The binder covered a largely helical surface of a CTLH domain-containing protein from Malpighiales, where leucines, threonines and aromatic residues lay among charged side chains. The structures and binding effects described here, however plausible, were computed and not measured.

Target sequence: MASSSTNQAVLAMIVQFLKEENLIESAHSLERESGCIFDMKYFEVMVLEGELDEAEKYLSGFIRIHDNLDSTRIFFELRKQKFLEALDKNERHKALDILTNEFKDFMPYSDTIYRDATLLLTLDDFRRCGALSKYGNAKAERQFMMNALKKLFTENPRLRLKMQPPTFKNSNFLRRLVLGDSKRSTNARLN

Starting binder: MTPLERLARRFARRDGATDPSELDVVYRAAEILLEFGPDPDDFDFEADEAMDERQLFDGPEGPN

In silico complex, binder last:
Amino acid sequence: MASSSTNQAVLAMIVQFLKEENLIESAHSLERESGCIFDMKYFEVMVLEGELDEAEKYLSGFIRIHDNLDSTRIFFELRKQKFLEALDKNERHKALDILTNEFKDFMPYSDTIYRDATLLLTLDDFRRCGALSKYGNAKAERQFMMNALKKLFTENPRLRLKMQPPTFKNSNFLRRLVLGDSKRSTNARLN
Amino acid sequence: MTPLERLARRFARRDGATDPSELDVVYRAAEILLEFGPDPDDFDFEADEAMDERQLFDGPEGPN
């Protein structure tokens, strides 16, 4: 119902207004709940800062893990990074919880993911695995992951059109419509 | 000795695990592998090359 192109434009104006008023949590909640306005910069900041649970929660408002292979891979990369970070911090029970609660979703796509992740729990350092021997630190690896994810986002038909909502050059547009003559706004800015 | 105990001991010896919390995770990992994997006598710790490939964590489009 709310996902028409007209509704997207109205919601984009509201999101922009909320961001301009520094109501950032509300803006991102509206993005997620609407499912039609994806803020890539917000998602990237969450990933790079290691807020991988929050990044996944935000993403889940726009796509579902089984929508298509690109969507499945995006969720996989987030969960893989979270798992490896837990192992690197020697938080082995957390890594076990991530494995058992979050990796089974990928069994329809691969017979080896769950087994390989489980074998990593048996190592004192997962860098002993040749494929992971060059894993540096969490910050660098999050950047590598984010660069790869950007390509998946632009190629995903479920996300591609949600990342370019209309933008409004006049940041006070909604104010002027409500107030009529913008008297309150003219003292604040040139908008 | 149960298949679980055999596999868990192989993993514990390989890692040198003596901390009770690490042994618990090792036993849970062995239990998982027995549930989804082949006969424990067929498990192989070889596998530098099997784990070296891009296939490890290659993702949902990887080979099977």
């Amino acid at each position: 119902m709310a996902s028409s192109s007209t509704n997207q434009a109205v919601l984009a104006m509201i999101v922009q207004f909320l961001k301009e008023e520094n109501l950032i949590e509300s803006a991102h909640s509206l993005e997620r709940e609407s499912g039609c306005i994806f803020d890539m910069k917000y998602f990237e900041v969450m990933v790079l800062e290691g807020e991988l649970d929050e990044a996944e929660k935000y993403l889940s408002g726009f796509i579902r893990i089984h929508d298509n292979l690109d969507s499945t891979r995006i969720f996989f990369e987030l969960r893989k990074q979270k798992f490896l970070e837990a192992l690197d911090k020697n938080e082995r029970h957390k890594a076990l919880d991530i494995l058992t609660n979050e990796f089974k979703d990928f069994m329809p796509y691969s017979d080896t993911i769950y087994r390989d992740a489980t074998l990593l729990l048996t190592l004192d350092d997962f860098r002993r695995c040749g494929a992971l021997s060059k894993y540096g630190n969490a910050k660098a690896e999050r950047q590598f992951m984010m660069n790869a994810l950007k390509k998946l986002f632009t190629e995903n038909p479920r996300l591609r059109l949600k990342m370019q909502p209309p933008t409004f050059k006049n940041s006070n547009f909604l104010r002027r419509l409500v107030l009529g003559d913008s008297k309150r706004s003219t003292n604040a800015r040139l908008n | 000795m149960t298949p679980l105990e055999r596999l868990a001991r192989r993993f514990a010896r390989r890692d040198g695990a003596t901390d009770p919390s690490e042994l618990d995770v090792v036993y849970r990992a062995a239990e998982i592998l027995l549930e989804f994997g082949p006969d424990p006598d067929d498990f192989d710790f070889e596998a530098d090359e099997a784990m070296d490939e891009r296939q490890l964590f290659d993702g949902p489009e990887g080979p099977n």

Binder helices 1 and 2 lay against target H93, L96 and the stretch from Y114 to R128, while the C-terminal loop reached toward target F76. Every trial mutated the running best, initially the starting binder.

Trial 1 changed L to H at position 33, which rested on target T118 and L119 from helix 2, and E to W at position 61, a loop residue touching target L69. The variant was expected to be a weaker binder. It could not be placed reliably; lost hydrophobic packing at position 33 was one possible cause.

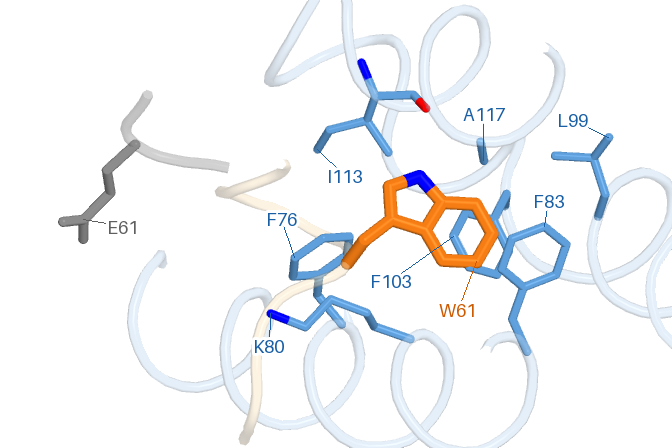
E to W at position 61, overlaid on the earlier pose near target F76 and K80, with the old side chain gray, the new one orange and target residues blue. These views use one predicted model apiece and draw its polar contacts as dashes; the text counts only contacts that most of the models share.

Trial 2 made two loop mutations, M to R at position 51 and D to P at position 52. M51 had contacted target L119 and C129, while D52 grazed G130 and A131. Predicted binding was essentially unchanged. R51 found no lasting partner and P52 only brushed A131, suggesting that the methionine's packing was dispensable here.

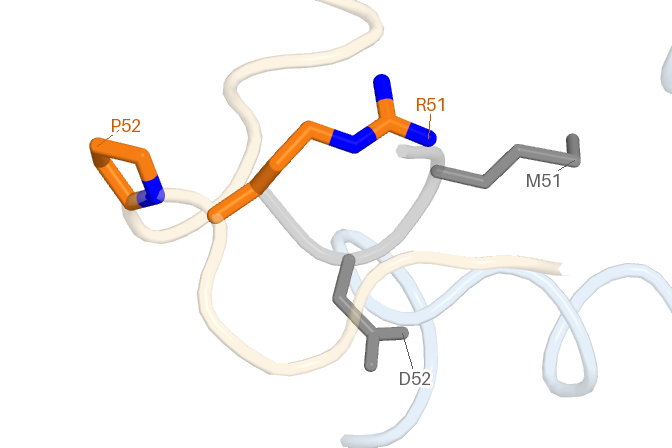
M to R at position 51 and D to P at position 52, with the old binder overlaid on the new pose and no target residue near enough to draw.

In trial 3, P to F at position 60 accompanied E to F at position 61. The proline had sat against target T72, R73, F76 and Y109, and the glutamate against L69. The calculation had no real preference. F60 added target S110 and I113, and F61 met R73 and F76, but binder D58 lost its backbone hydrogen bond to R73, perhaps offsetting the gains.

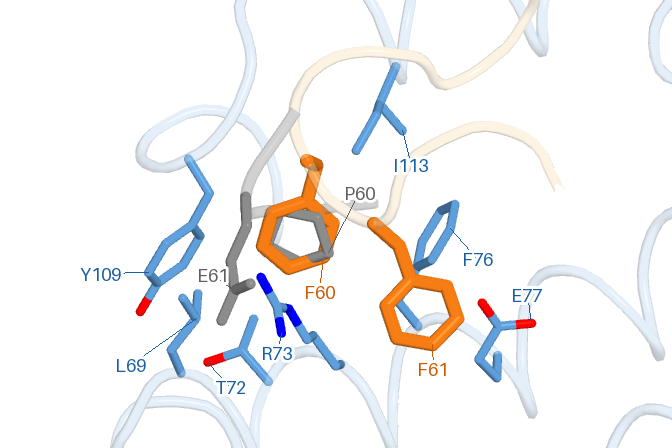
Phenylalanines introduced at positions 60 and 61, with target R73, F76 and Y109.

Trial 4 changed D to L at position 15 in helix 1 and S to E at position 21 in helix 2. D15 had hydrogen-bonded to the target's L123 backbone and paired with R128, but lay near the acidic D124; S21 grazed H93. The pair was predicted to boost binding and was carried forward. L15 lay against target T122, L123 and D124, while E21 contacted H93 and made a backbone hydrogen bond to it. Replacing charge repulsion with packing may have helped, though neither mutation was tested alone.

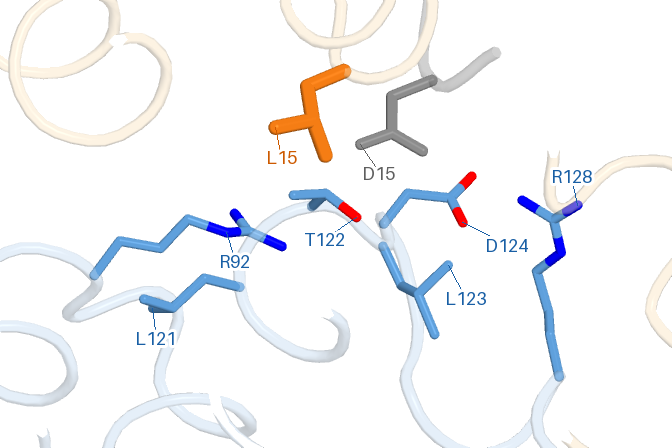
D to L at position 15, with target T122, L123, D124 and R128.

Trial 5 combined R to N at position 14, where the helix 1 arginine hydrogen-bonded to target T122, with L to E at position 33, over T118 and L119. This was expected to reduce affinity sharply. No dependable pose emerged. A carboxylate against L119 would probably be costly, and losing the arginine may have compounded that.

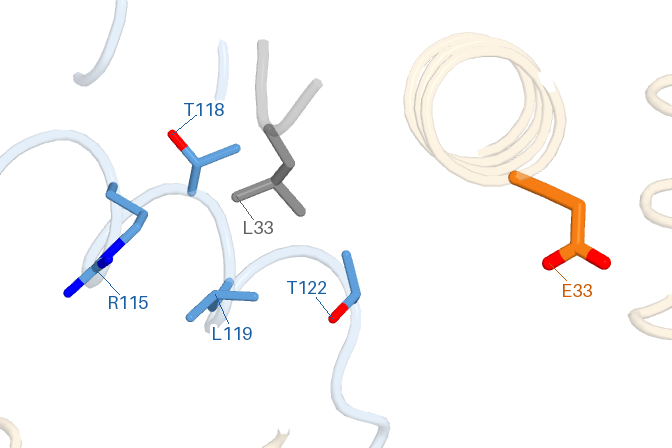
L to E at position 33, overlaid on the earlier pose beside target T118 and L119.

Trial 6 changed R to N at position 54, a loop residue salt-bridged to target D116, and G to D at position 59, which skimmed R73, F76 and I113. Expected affinity stayed about level. The pose shifted and neither new residue held a contact; fresh packing of binder L56 against target F76 and I113 may have compensated.

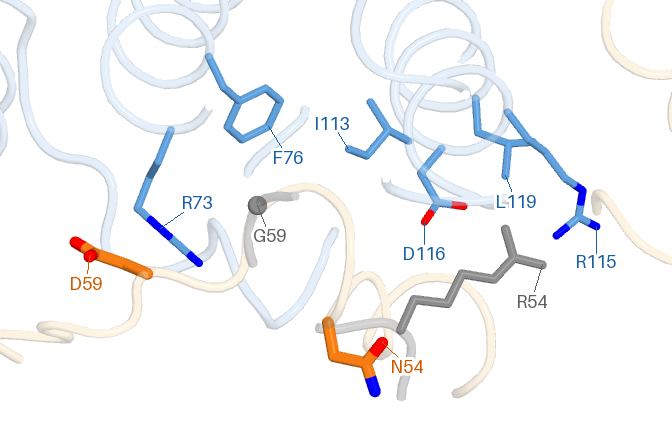
R to N at position 54 and G to D at position 59, with target F76, I113 and D116.

Trial 7 replaced two arginines, with R to A at position 14, next to target T122, and R to L at position 28, which leaned on L96. The calculation strongly disfavored the variant and gave no trustworthy pose. Its overlap with trial 5 hinted that R14 mattered, without isolating it.

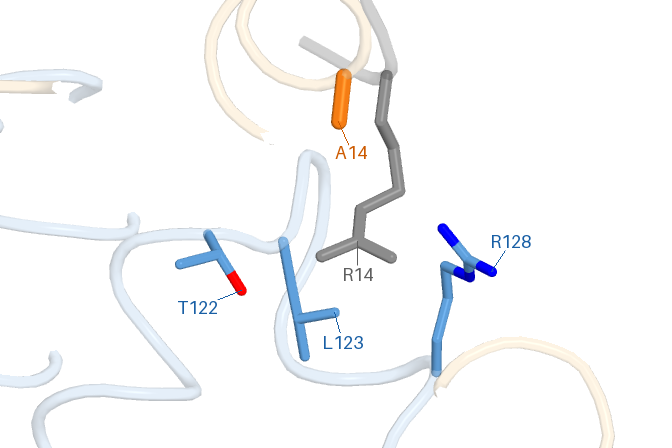
R to A at position 14, overlaid on the earlier pose near target T122, L123 and R128.

Trial 8 introduced G to I at position 59 and E to V at position 61, both only lightly engaged, near target F76 and L69 respectively. Predicted binding hardly moved. I59 reached target F76 and I113, and V61 reached R73, but binder D58 and P60 lost contacts, so the loop seemed to trade one interaction for another.

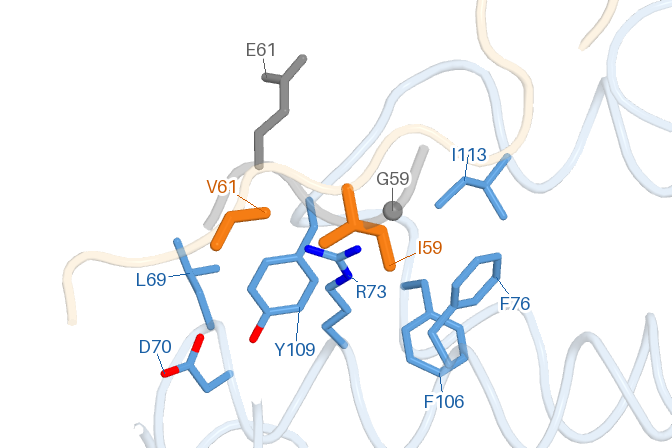
G to I at position 59 and E to V at position 61, with target R73, F76 and I113.

Trial 9 changed G to F at position 37, a loop site with no stable contact, and D to F at position 48, a helix 3 residue salt-bridged to target R128. The result was expected to be a much stronger binder and became the running best. F37 covered target R115 and L119, and F48 covered L119, L120 and L123, while binder E49 took over the bridge to R128. The rings probably buried this leucine patch without sacrificing the charge pair.

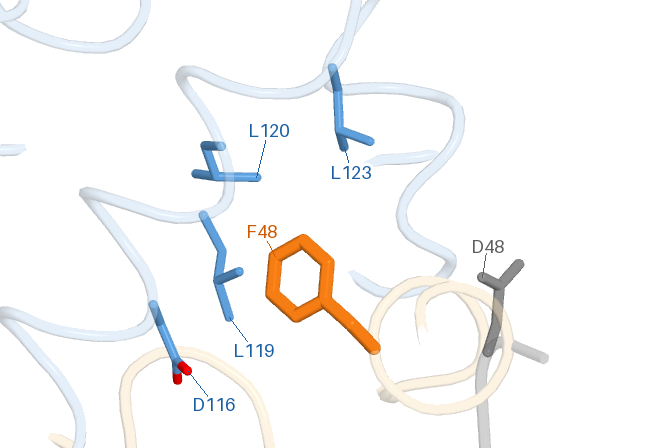
D to F at position 48, with the old binder overlaid on the new pose near target L119, L120 and L123.

Trial 10 paired R to Y at position 14, now simply near target R128, with L to N at position 33, still on T118 and L119. These mutations were predicted to diminish binding greatly. Y14 touched target L123 and hydrogen-bonded to R128, but N33 scarcely reached the surface. A polar residue again seemed ill-suited to position 33, although R14 had also been removed.

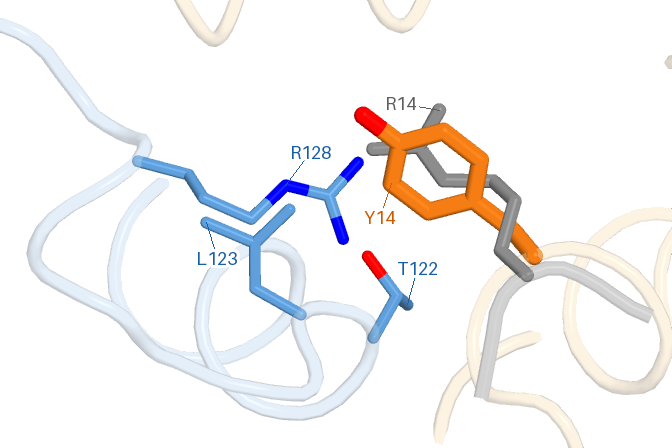
R to Y at position 14, with target T122, L123 and R128.

Trial 11 changed A to L at position 29, which grazed target T118 and T122 from helix 2, and G to L at position 59, which grazed Y109, S110 and I113. The calculation disfavored the pair. L29 met target L121, and L59 spread across the patch around F76. Binder D24, F57 and D58 each lost a contact, though F57 gained others, and the contacts did not clearly explain the result.

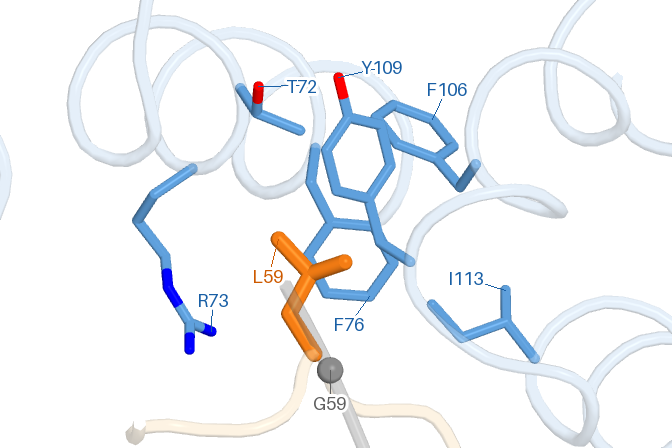
G to L at position 59, with target R73, F76, F106 and Y109.

Trial 12 made F to V at position 43, a loop residue on target L119, and D to G at position 58, whose backbone bonded to S110 and T112. The mutations were expected to enhance affinity, and both were kept. V43 only brushed L119 and G58 retained the T112 bond. Binder F45 gained target T122, M51 a backbone bond with G130, and E61 a contact with R73, so the benefit may have been indirect.

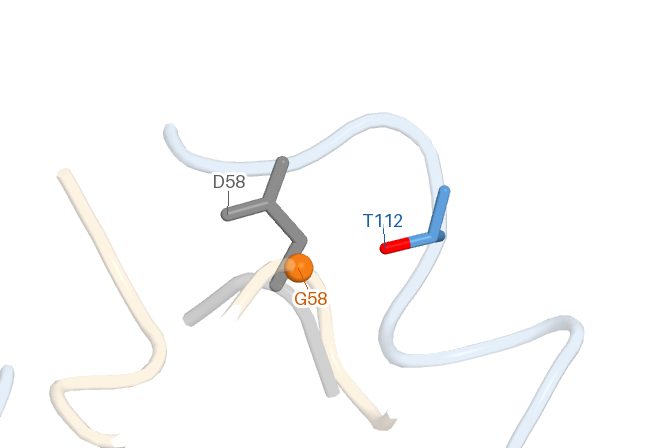
D to G at position 58, with target T112.

Trial 13 changed L to I at position 33, on target T118 and L119, and E to Y at position 49, which touched L123, paired with R128 and bonded to the G130 backbone. A weaker binder was predicted. I33 kept the same partners, while Y49 exchanged the salt bridge for a hydrogen bond. Either the lost charge or isoleucine's branching could have been responsible.

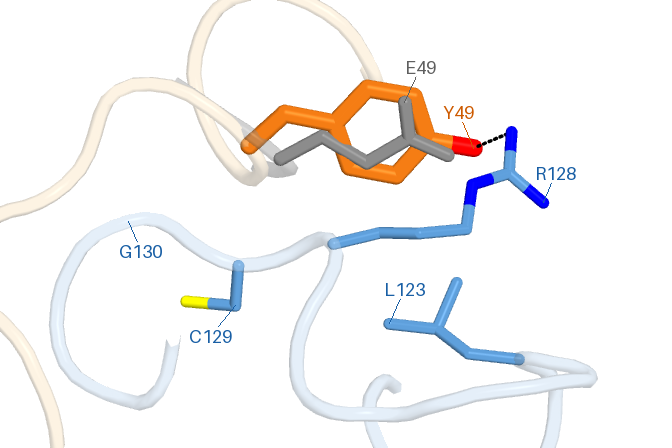
E to Y at position 49, with target L123, R128 and G130.

Trial 14 combined E to D at position 49, the partner of target R128, with F to D at position 57, a loop residue nestled among F76, K80, I113, D116, A117 and L120. This was expected to reduce affinity. D49 kept only the G130 backbone bond, and D57 turned to target S110, T112 and I113. Both the broken bridge and the vacated hydrophobic site plausibly contributed.

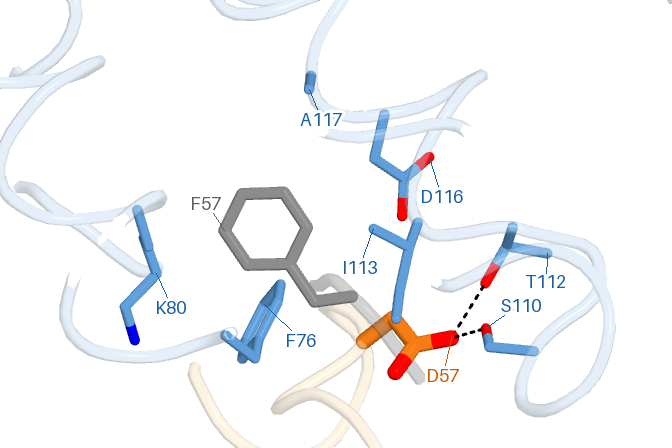
F to D at position 57, with target F76, S110, T112 and I113.

Trial 15 changed E to I at position 49, beside target R128, and P to E at position 63, which lay on T72, R73, F76, Y109 and I113. Computed binding was comparable. I49 lay against target L123, R128 and C129, while E63 held no contact. Nonpolar packing apparently could substitute for the salt bridge, and the proline seemed dispensable.

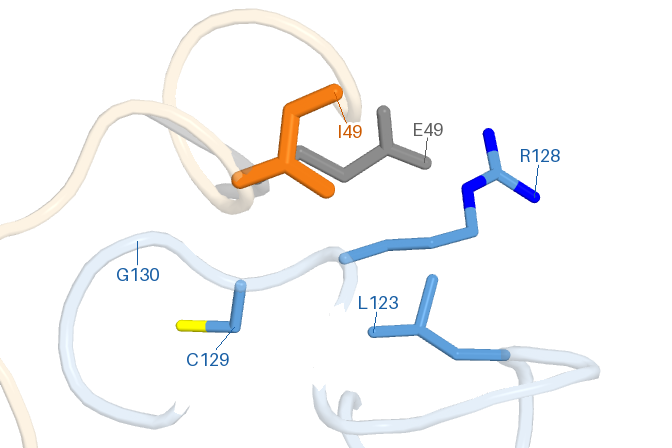
E to I at position 49, with target L123, R128 and C129.

Trial 16 made F to A at position 48, seated on target D116, L119, L120 and L123, and G to Y at position 62, which skimmed F76 and I113. The variant was expected to be a far weaker binder. A48 retained only L119 and L123, and Y62 touched I113. Uncovering the leucine patch was the likelier cause, consistent with trial 9.

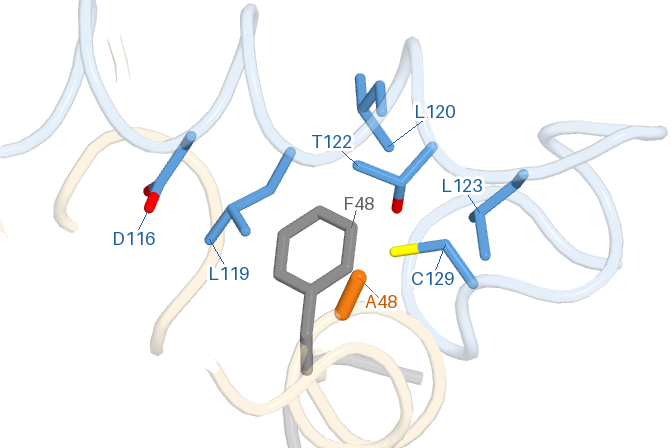
F to A at position 48, with target D116, L119, L120 and L123.

Trial 17 changed L to M at position 15, on target T122, L123 and D124, and M to D at position 51, whose backbone bonded with G130 and A131. The pair was heavily disfavored by the calculation. M15 exchanged target D124 for R92, and D51 lost both bonds. Since arginine had been tolerated at position 51 in the starting binder, aspartate may have been a particular burden in this already acidic loop.

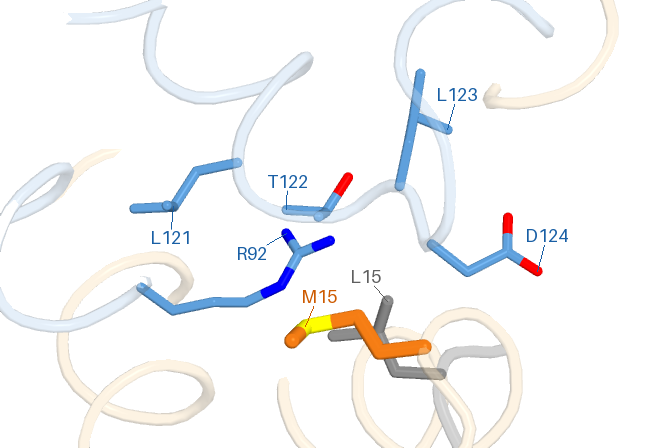
L to M at position 15, with target R92, T122 and L123.

Trial 18 combined L to W at position 15, again over target T122 to D124, with E to S at position 21, against H93. Predicted affinity remained similar. W15 lay on target R92 and D124, and S21 hydrogen-bonded to H93, suggesting that this edge accepted alternative contacts.

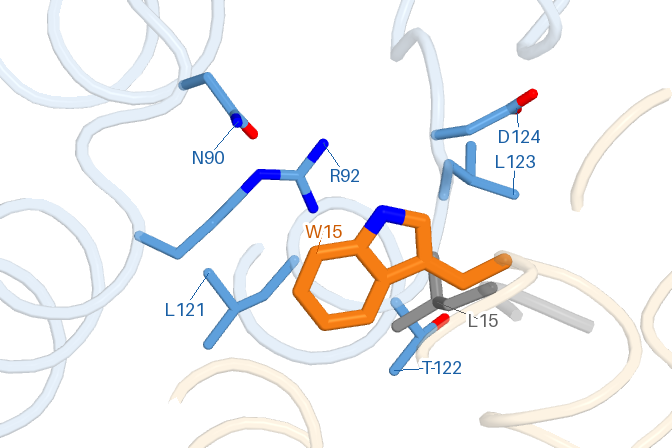
L to W at position 15, with target R92 and D124.

The best design overall came from trial 12 and carried the mutations of trials 4, 9 and 12. Its interface was confidently modelled, and it was expected to be a much stronger binder than the start.

Final binder: MTPLERLARRFARRLGATDPEELDVVYRAAEILLEFFPDPDDVDFEAFEAMDERQLFGGPEGPN

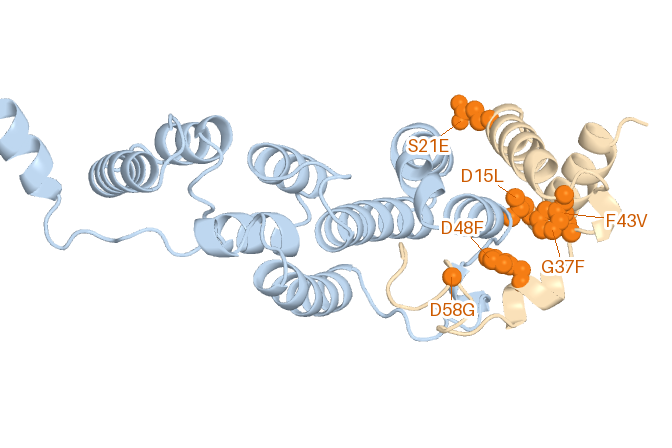
The final complex, with the target pale blue, the binder pale orange and side chains differing from the start as orange spheres.

The predictions favored hydrophobic cover of target T118 to L123, supplied by binder L33, F37 and F48, with a large nonpolar residue at position 15 and F57 lodged between target F76 and L120. They also favored keeping binder R14 and M51, placing glutamate or isoleucine at position 49 beside target R128, and pairing V43 with G58. Because mutations came in pairs, these assignments remained inferences. Variants that replaced R14 or L33, shrank F48, or put aspartate at position 51 or 57 were disfavored, and extra bulk at binder positions 59 to 62 brought no predicted gain.